The target is a histone deacetylase domain-containing protein from Chloroflexota.

Target sequence: MGDAGFAQIFDEFLWPLAERYCPQLLLVSAGYDAHWADPLAGIELSITGYAQMARSLKSLADILCEGRLVFTLEGGYNLDVLSLSVLNTFKALLGDGDIIDPLGPAQTPEQPIDDLLEHLKGVHRLL

Starting binder: MEYVRFVIETLDGRELAVEYDKDGIIRIFDEDDNLLSESDDPAEELLKIFKKFGVKKILISPLR

Folding the sequences together gives this model.
Amino acid sequence: MGDAGFAQIFDEFLWPLAERYCPQLLLVSAGYDAHWADPLAGIELSITGYAQMARSLKSLADILCEGRLVFTLEGGYNLDVLSLSVLNTFKALLGDGDIIDPLGPAQTPEQPIDDLLEHLKGVHRLL
Amino acid sequence: MEYVRFVIETLDGRELAVEYDKDGIIRIFDEDDNLLSESDDPAEELLKIFKKFGVKKILISPLR
Repeated sequence: MGDAGFAQIFDEFLWPLAERYCPQLLLVSAGYDAHWADPLAGIELSITGYAQMARSLKSLADILCEGRLVFTLEGGYNLDVLSLSVLNTFKALLGDGDIIDPLGPAQTPEQPIDDLLEHLKGVHRLL
Repeated sequence: MEYVRFVIETLDGRELAVEYDKDGIIRIFDEDDNLLSESDDPAEELLKIFKKFGVKKILISPLR
């Protein structure tokens, strides 16, 4: 699962769930440790994918909770990916659309996640 | 001027503050708010700081 799969999860699952819950704060545990160069648990994100998720979370917080959004990260990550992803998160928070991804997209095609999404929607009654 | 500020907890238990502004300038401060560095190459500066001090935890908040 990679950039497209996470975008699909955000659009079809996270966003509708957040609109229903109406949070007062979004707290994000940001895991920049699943980059495609060092994949974790079958996750192959690019720096671009991380940046797109940060932008989506910023928009969601602006709409639902007056921009109240906090990212927390823990160490042990690839420092090249971490530094660039943190920078792109800053850019997203400032409304800058110019992200930086010198490493580029994942080389492997993503597997469809429709079965996972259908299950998640069923559990959370997003039918 | 609008900016984003975050705090790094280093591996040796110190706290550094980092600010990034709309002009693309990154600034690093120590625990006493003394300016340690200022750069117009934020990606390189972040990488340098992360390598030099190590990163245990980062907290990013868009407080303005």

All structures and binding effects here were computed, and only experiments could confirm them.

The first variant was A43L, in the binder's helix, where alanine grazed target S83, L84 and L87. It was predicted to be tolerated. Leucine packed against target S83 and L84, so there seemed to be room for a larger side chain but little reward for it. The starting binder remained the parent, the best design so far.

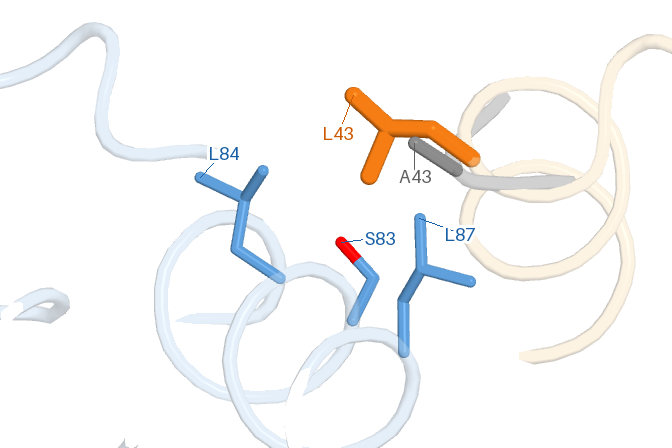
A43L beside target S83, L84 and L87, with the old side chain gray, the new one orange and target residues blue. Each close-up shows one of several predicted models, with close polar atoms joined by dashes; a bond that most other predictions lack is treated as absent in the text.

In E2K+F6H+L46W, binder E2 had brushed target L94, F6 had lain against target V86 and F90, and L46 against target L87. The combination was predicted to be damaging and was dropped. H6 kept only target F90, while W46 traded target L87 for V86 and F90. A polar histidine or a bulky tryptophan may have fitted this nonpolar patch poorly, though neither was tested alone.

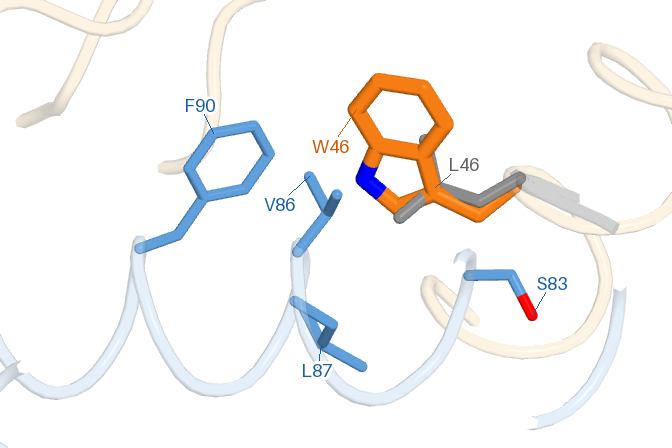
L46W with target S83, V86, L87 and F90.

P62A changed a proline that rested on target L93, at the end of the binder strand that paired with the target's strand. This edit was predicted to be advantageous and gave a new parent. A62 formed a backbone hydrogen bond with target L69, and binder L63 settled against target R68 and V70. Proline lacks a backbone NH and restricts the chain's shape, so removing it probably let the strand pairing extend.

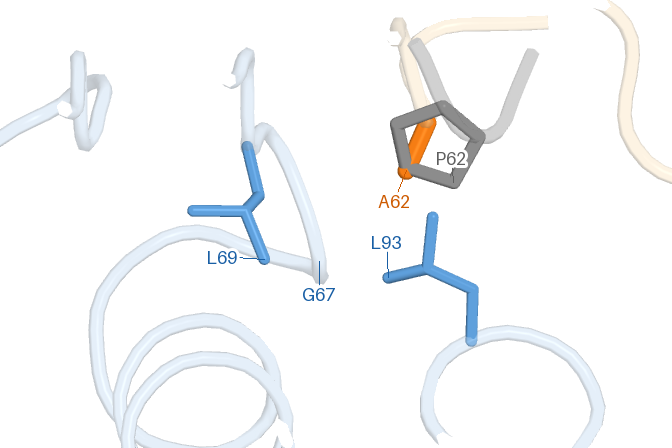
P62A with target G67, L69 and L93.

F6A+K57H+R64N replaced the binder's phenylalanine on target V86 and F90, a lysine barely reaching target L73 and E74, and an arginine with no steady contact. The predicted effect was advantageous, and all three edits were carried forward. A6 still touched target F90, and H57 hydrogen-bonded to target T72 and packed on E74. Binder V18, Y20 and F50 gained contacts with target F90, K91 and V86, respectively. Removing the ring at position 6 may have let its neighbours close on the target helix, but the credit belongs to the set.

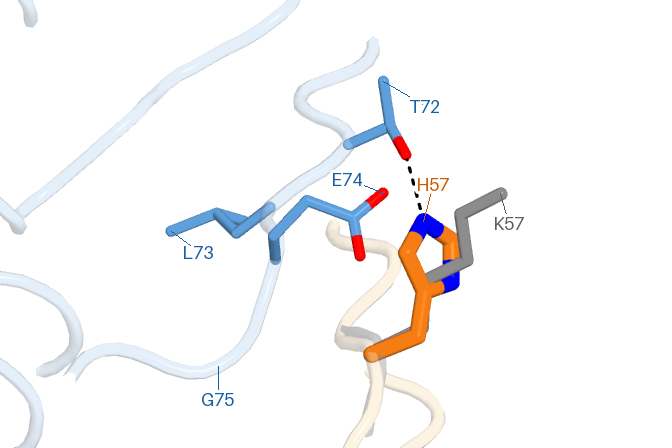
K57H with target T72, L73, E74 and G75.

Next came Y20L+F50L+H57K+I58L. Binder Y20 had covered target L87, F90, K91 and L94, and F50 target L79, L82, S83 and V86. H57 had held target T72 and E74, while I58 had paired with target L73 and touched L82. The variant was predicted to be tolerated, leaving the parent unchanged. L20 and L50 each covered less of the helix, K57 lost the hydrogen bond, and L58 kept its backbone pairing while exchanging target L82 for V86. Retaining nonpolar side chains at 20, 50 and 58 was apparently enough.

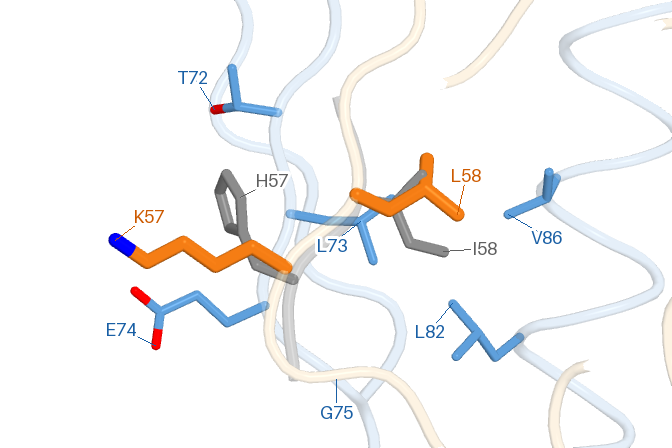
I58L and H57K with target T72, L73, E74, G75, L82 and V86.

P42A removed a proline in the binder's helix that sat on target L87. Predicted to be tolerated, it did not displace the parent. Alanine made the same contact, suggesting that the ring was dispensable.

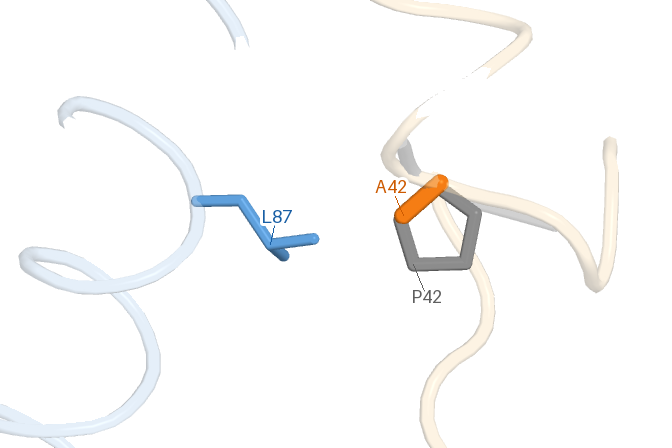
P42A with target L87.

In E2D+D23K+E38V, only binder E2 had reached the target, lightly at L94. These edits were predicted to be tolerated and were not kept. D2 made the same faint contact and the other two made no steady one, which probably explains why their charge changes mattered little.

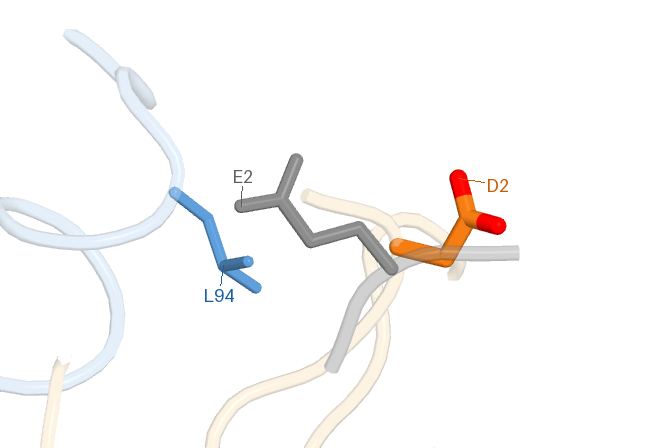
E2D with target L94.

S61P altered a serine in the binder's pairing strand that skimmed target L69 and V70. It was predicted to be tolerated, and the parent stood. Proline skimmed the same residues. Unlike position 62, this position made no backbone hydrogen bond to the target, so there was probably little for proline to disrupt.

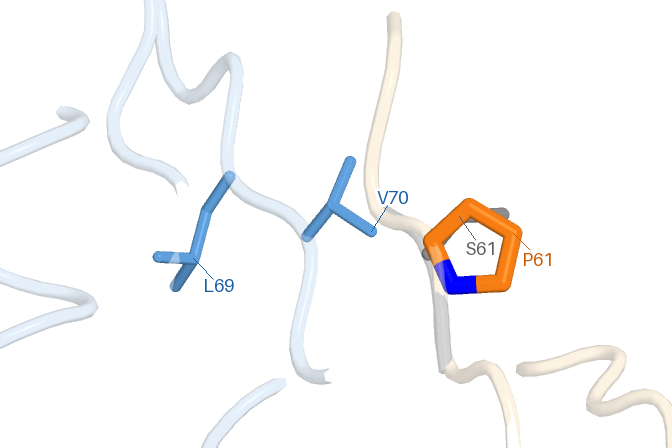
S61P with target L69 and V70.

L47N+I60V+L63Q changed three nonpolar binder residues. L47 had touched target L79 and D80, I60 had paired with target F71 and packed on L73, T89 and F90, and L63 had lain on target R68 and V70. The set was predicted to be tolerated and was not adopted. N47 hydrogen-bonded to target D80 and S83, and binder K51 formed a salt bridge with target D80. V60 kept the pairing and target F90, while Q63 kept target R68. The new polar bonds may have offset the lost packing.

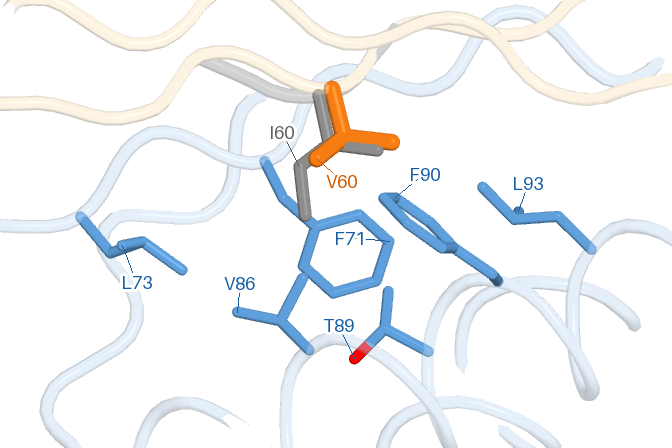
I60V with target F71, L73, V86, T89, F90 and L93.

D33G+S37A+H57R+S61P combined two binder sites lacking steady contacts with the histidine on target T72 and E74 and the serine near target L69 and V70. The prediction was again that the edits were tolerated, with no change of parent. R57 gave up the hydrogen bond for a salt bridge with target E74, plausibly an even exchange.

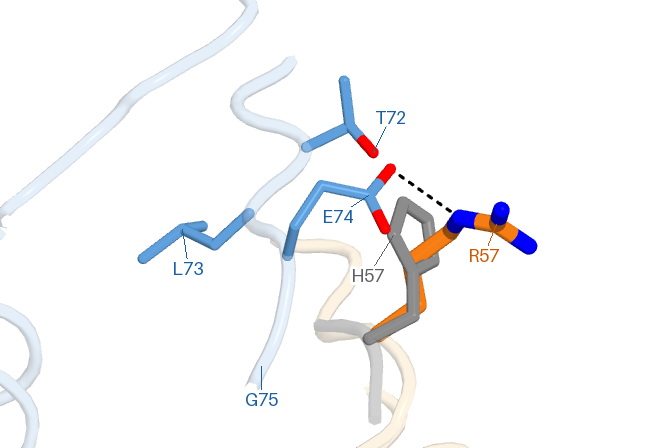
H57R with target T72, L73, E74 and G75.

In V7Y+I8V+P42A+S61P, binder V7 and I8 had no steady target contact, P42 sat on target L87, and S61 lay near target L69 and V70. This variant was predicted to be advantageous and became the parent. The edited residues gained no contacts, and a few were lost elsewhere, so the contacts did not explain the result. Because P42A and S61P had each been neutral alone, the benefit may have come from V7Y or I8V acting on the binder's own fold, or from the combination.

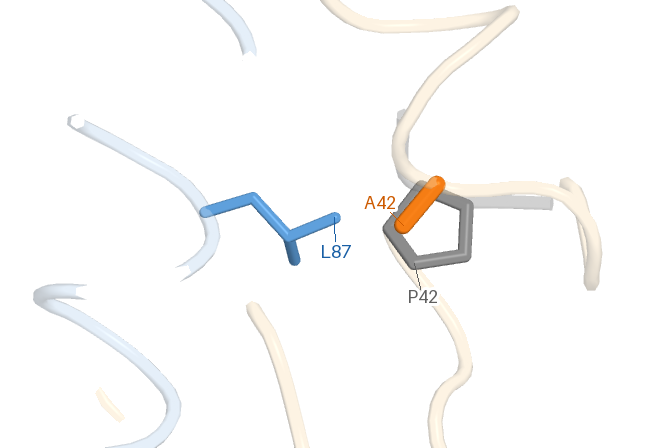
P42A with target L87.

A42I enlarged the binder's alanine on target L87. The edit was predicted to be tolerated and was not retained. Isoleucine kept that contact, binder L46 gained target S83 and V86, and binder K22 lost target L94. The site seemed to accept nonpolar side chains of differing size.

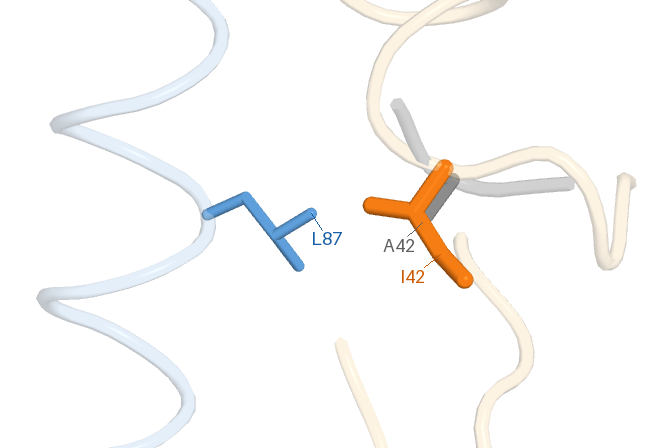
A42I with target L87.

A6F+Y20F+H57K changed the binder's alanine on target F90, its tyrosine across target L87, F90, K91 and L94, and its histidine bonded to target T72. It was predicted to be highly damaging and was discarded. F6 regained target V86, but binder V18 lost target F90 and binder F50 lost target V86. F20 lost target K91, and K57 the hydrogen bond. This largely undid the contacts gained with F6A+K57H+R64N. Since H57K and a leucine at 20 had been tolerated together, crowding by F6 was the likeliest cause, though it was not isolated.

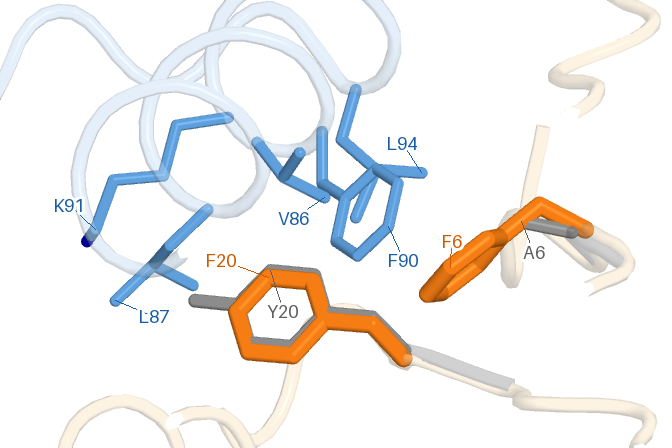
Y20F and A6F with target V86, L87, F90, K91 and L94.

In M1F+Y20R+A42M+I60R, binder M1 had touched target L93 and L94, Y20 had spanned target L87, F90, K91 and L94, and A42 had met target L87. Binder I60 had paired with target F71 and packed on F71, L73 and F90. The predicted outcome was highly damaging, so the parent stayed. The binder shifted on the target. R60 paired with target L69 instead and formed a salt bridge with target D62, but lay near the like charge of target K58. R20 moved toward target G95 and D96, M42 reached target K91 and L94, and F1 had no steady contact. Placing arginines on a nonpolar surface probably drove the shift.

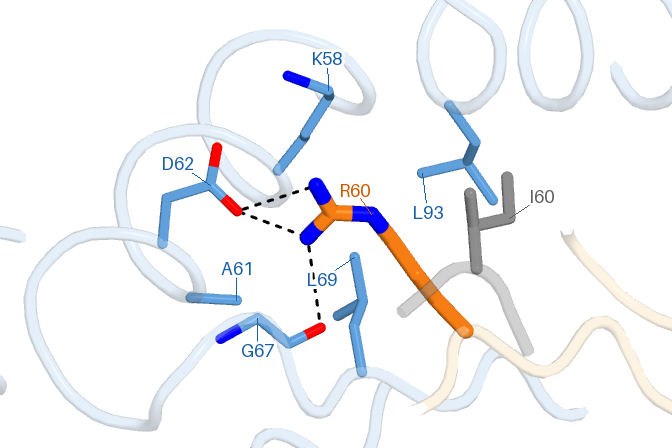
I60R, with the old binder laid onto the new pose, beside target K58, A61, D62, G67, L69 and L93.

D21N+K51E+I58K edited binder D21, which grazed target L94, K51, which touched target L79, and I58, which paired with target L73 and packed on L73 and L82. The variant was predicted to be severely damaging and was set aside. N21 and E51 kept the old contacts, but K58 only brushed target T72. Its backbone bond disappeared, along with those of binder K56 to target G75 and of the H57 side chain to target T72. A charge in this nonpolar site likely loosened the end of the strand, and E51 may also have repelled target D80.

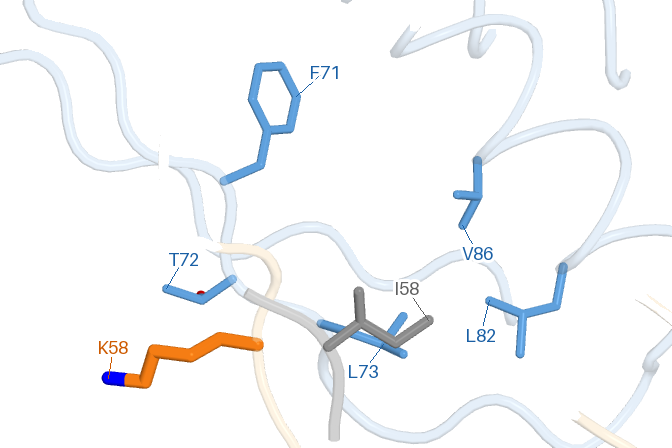
I58K with target F71, T72, L73, L82 and V86.

L46T+L47V+I60H+L63A replaced binder L46 on target L87, L47 on target L79, D80 and S83, I60 on target F71, L73 and F90, and L63 on target R68 and V70. Together they were predicted to be highly damaging and were not carried forward. T46 touched only target S83, V47 lay on target S83 and L84, and A63 barely reached the target. H60 kept the isoleucine's contacts, but burying a polar ring may have been costly. Threonine and valine also favor helices less than leucine does, so several causes were plausible.

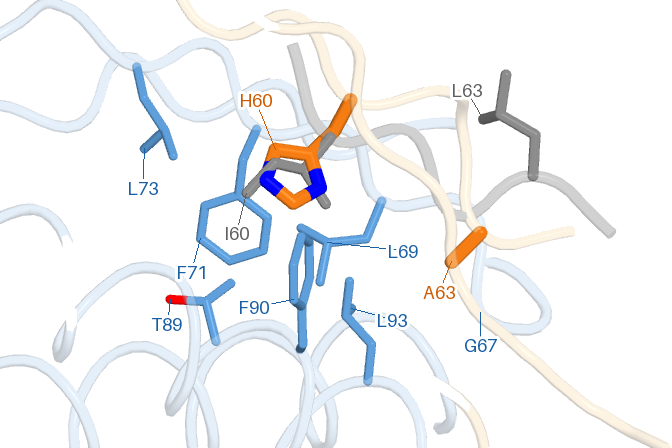
I60H and L63A with target G67, L69, F71, L73, T89, F90 and L93.

L63A alone shortened the binder's leucine on target R68 and V70. It was predicted to be tolerated, and the parent was retained. A63 kept target R68, while binder N64 gained hydrogen bonds to target D62 and E66. This suggested that the preceding variant had suffered mainly from its edits at 46, 47 or 60.

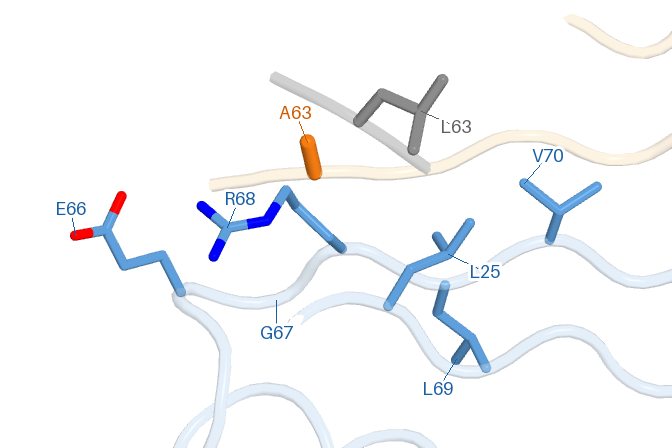
L63A with target L25, E66, G67, R68, L69 and V70.

The best design carried F6A+V7Y+I8V+P42A+K57H+S61P+P62A+R64N. It was predicted to be far better than the starting binder, with a confidently modelled interface.

Final binder: MEYVRAYVETLDGRELAVEYDKDGIIRIFDEDDNLLSESDDAAEELLKIFKKFGVKHILIPALN

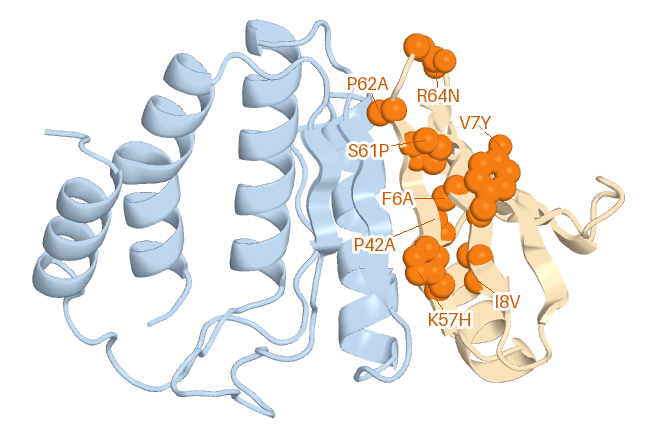
The whole final complex, with the target pale blue, the binder pale orange and side chains that differ from the start as orange spheres.

For this target, the predictions favor a binder strand whose positions 56, 58, 60 and 62 make backbone hydrogen bonds to target G75, L73, F71 and L69. Proline is best avoided at 62, although it fits at 61. Binder positions 58 and 60 favor aliphatic side chains, with isoleucine at both, or leucine at 58 and valine at 60. Position 57 accepts histidine, lysine or arginine beside target T72 and E74.

The predictions also favor nonpolar cover for the target helix from L79 to L94, supplied by binder V4, V18, Y20, L46 and F50, with a small residue at 6 next to target F90. Binder positions 42, 43, 47 and 63 appear more permissive. The edits to avoid, all judged from combinations, are a bulky ring at 6, a charge at 20, 58 or 60, histidine at 60, and tryptophan or threonine at 46.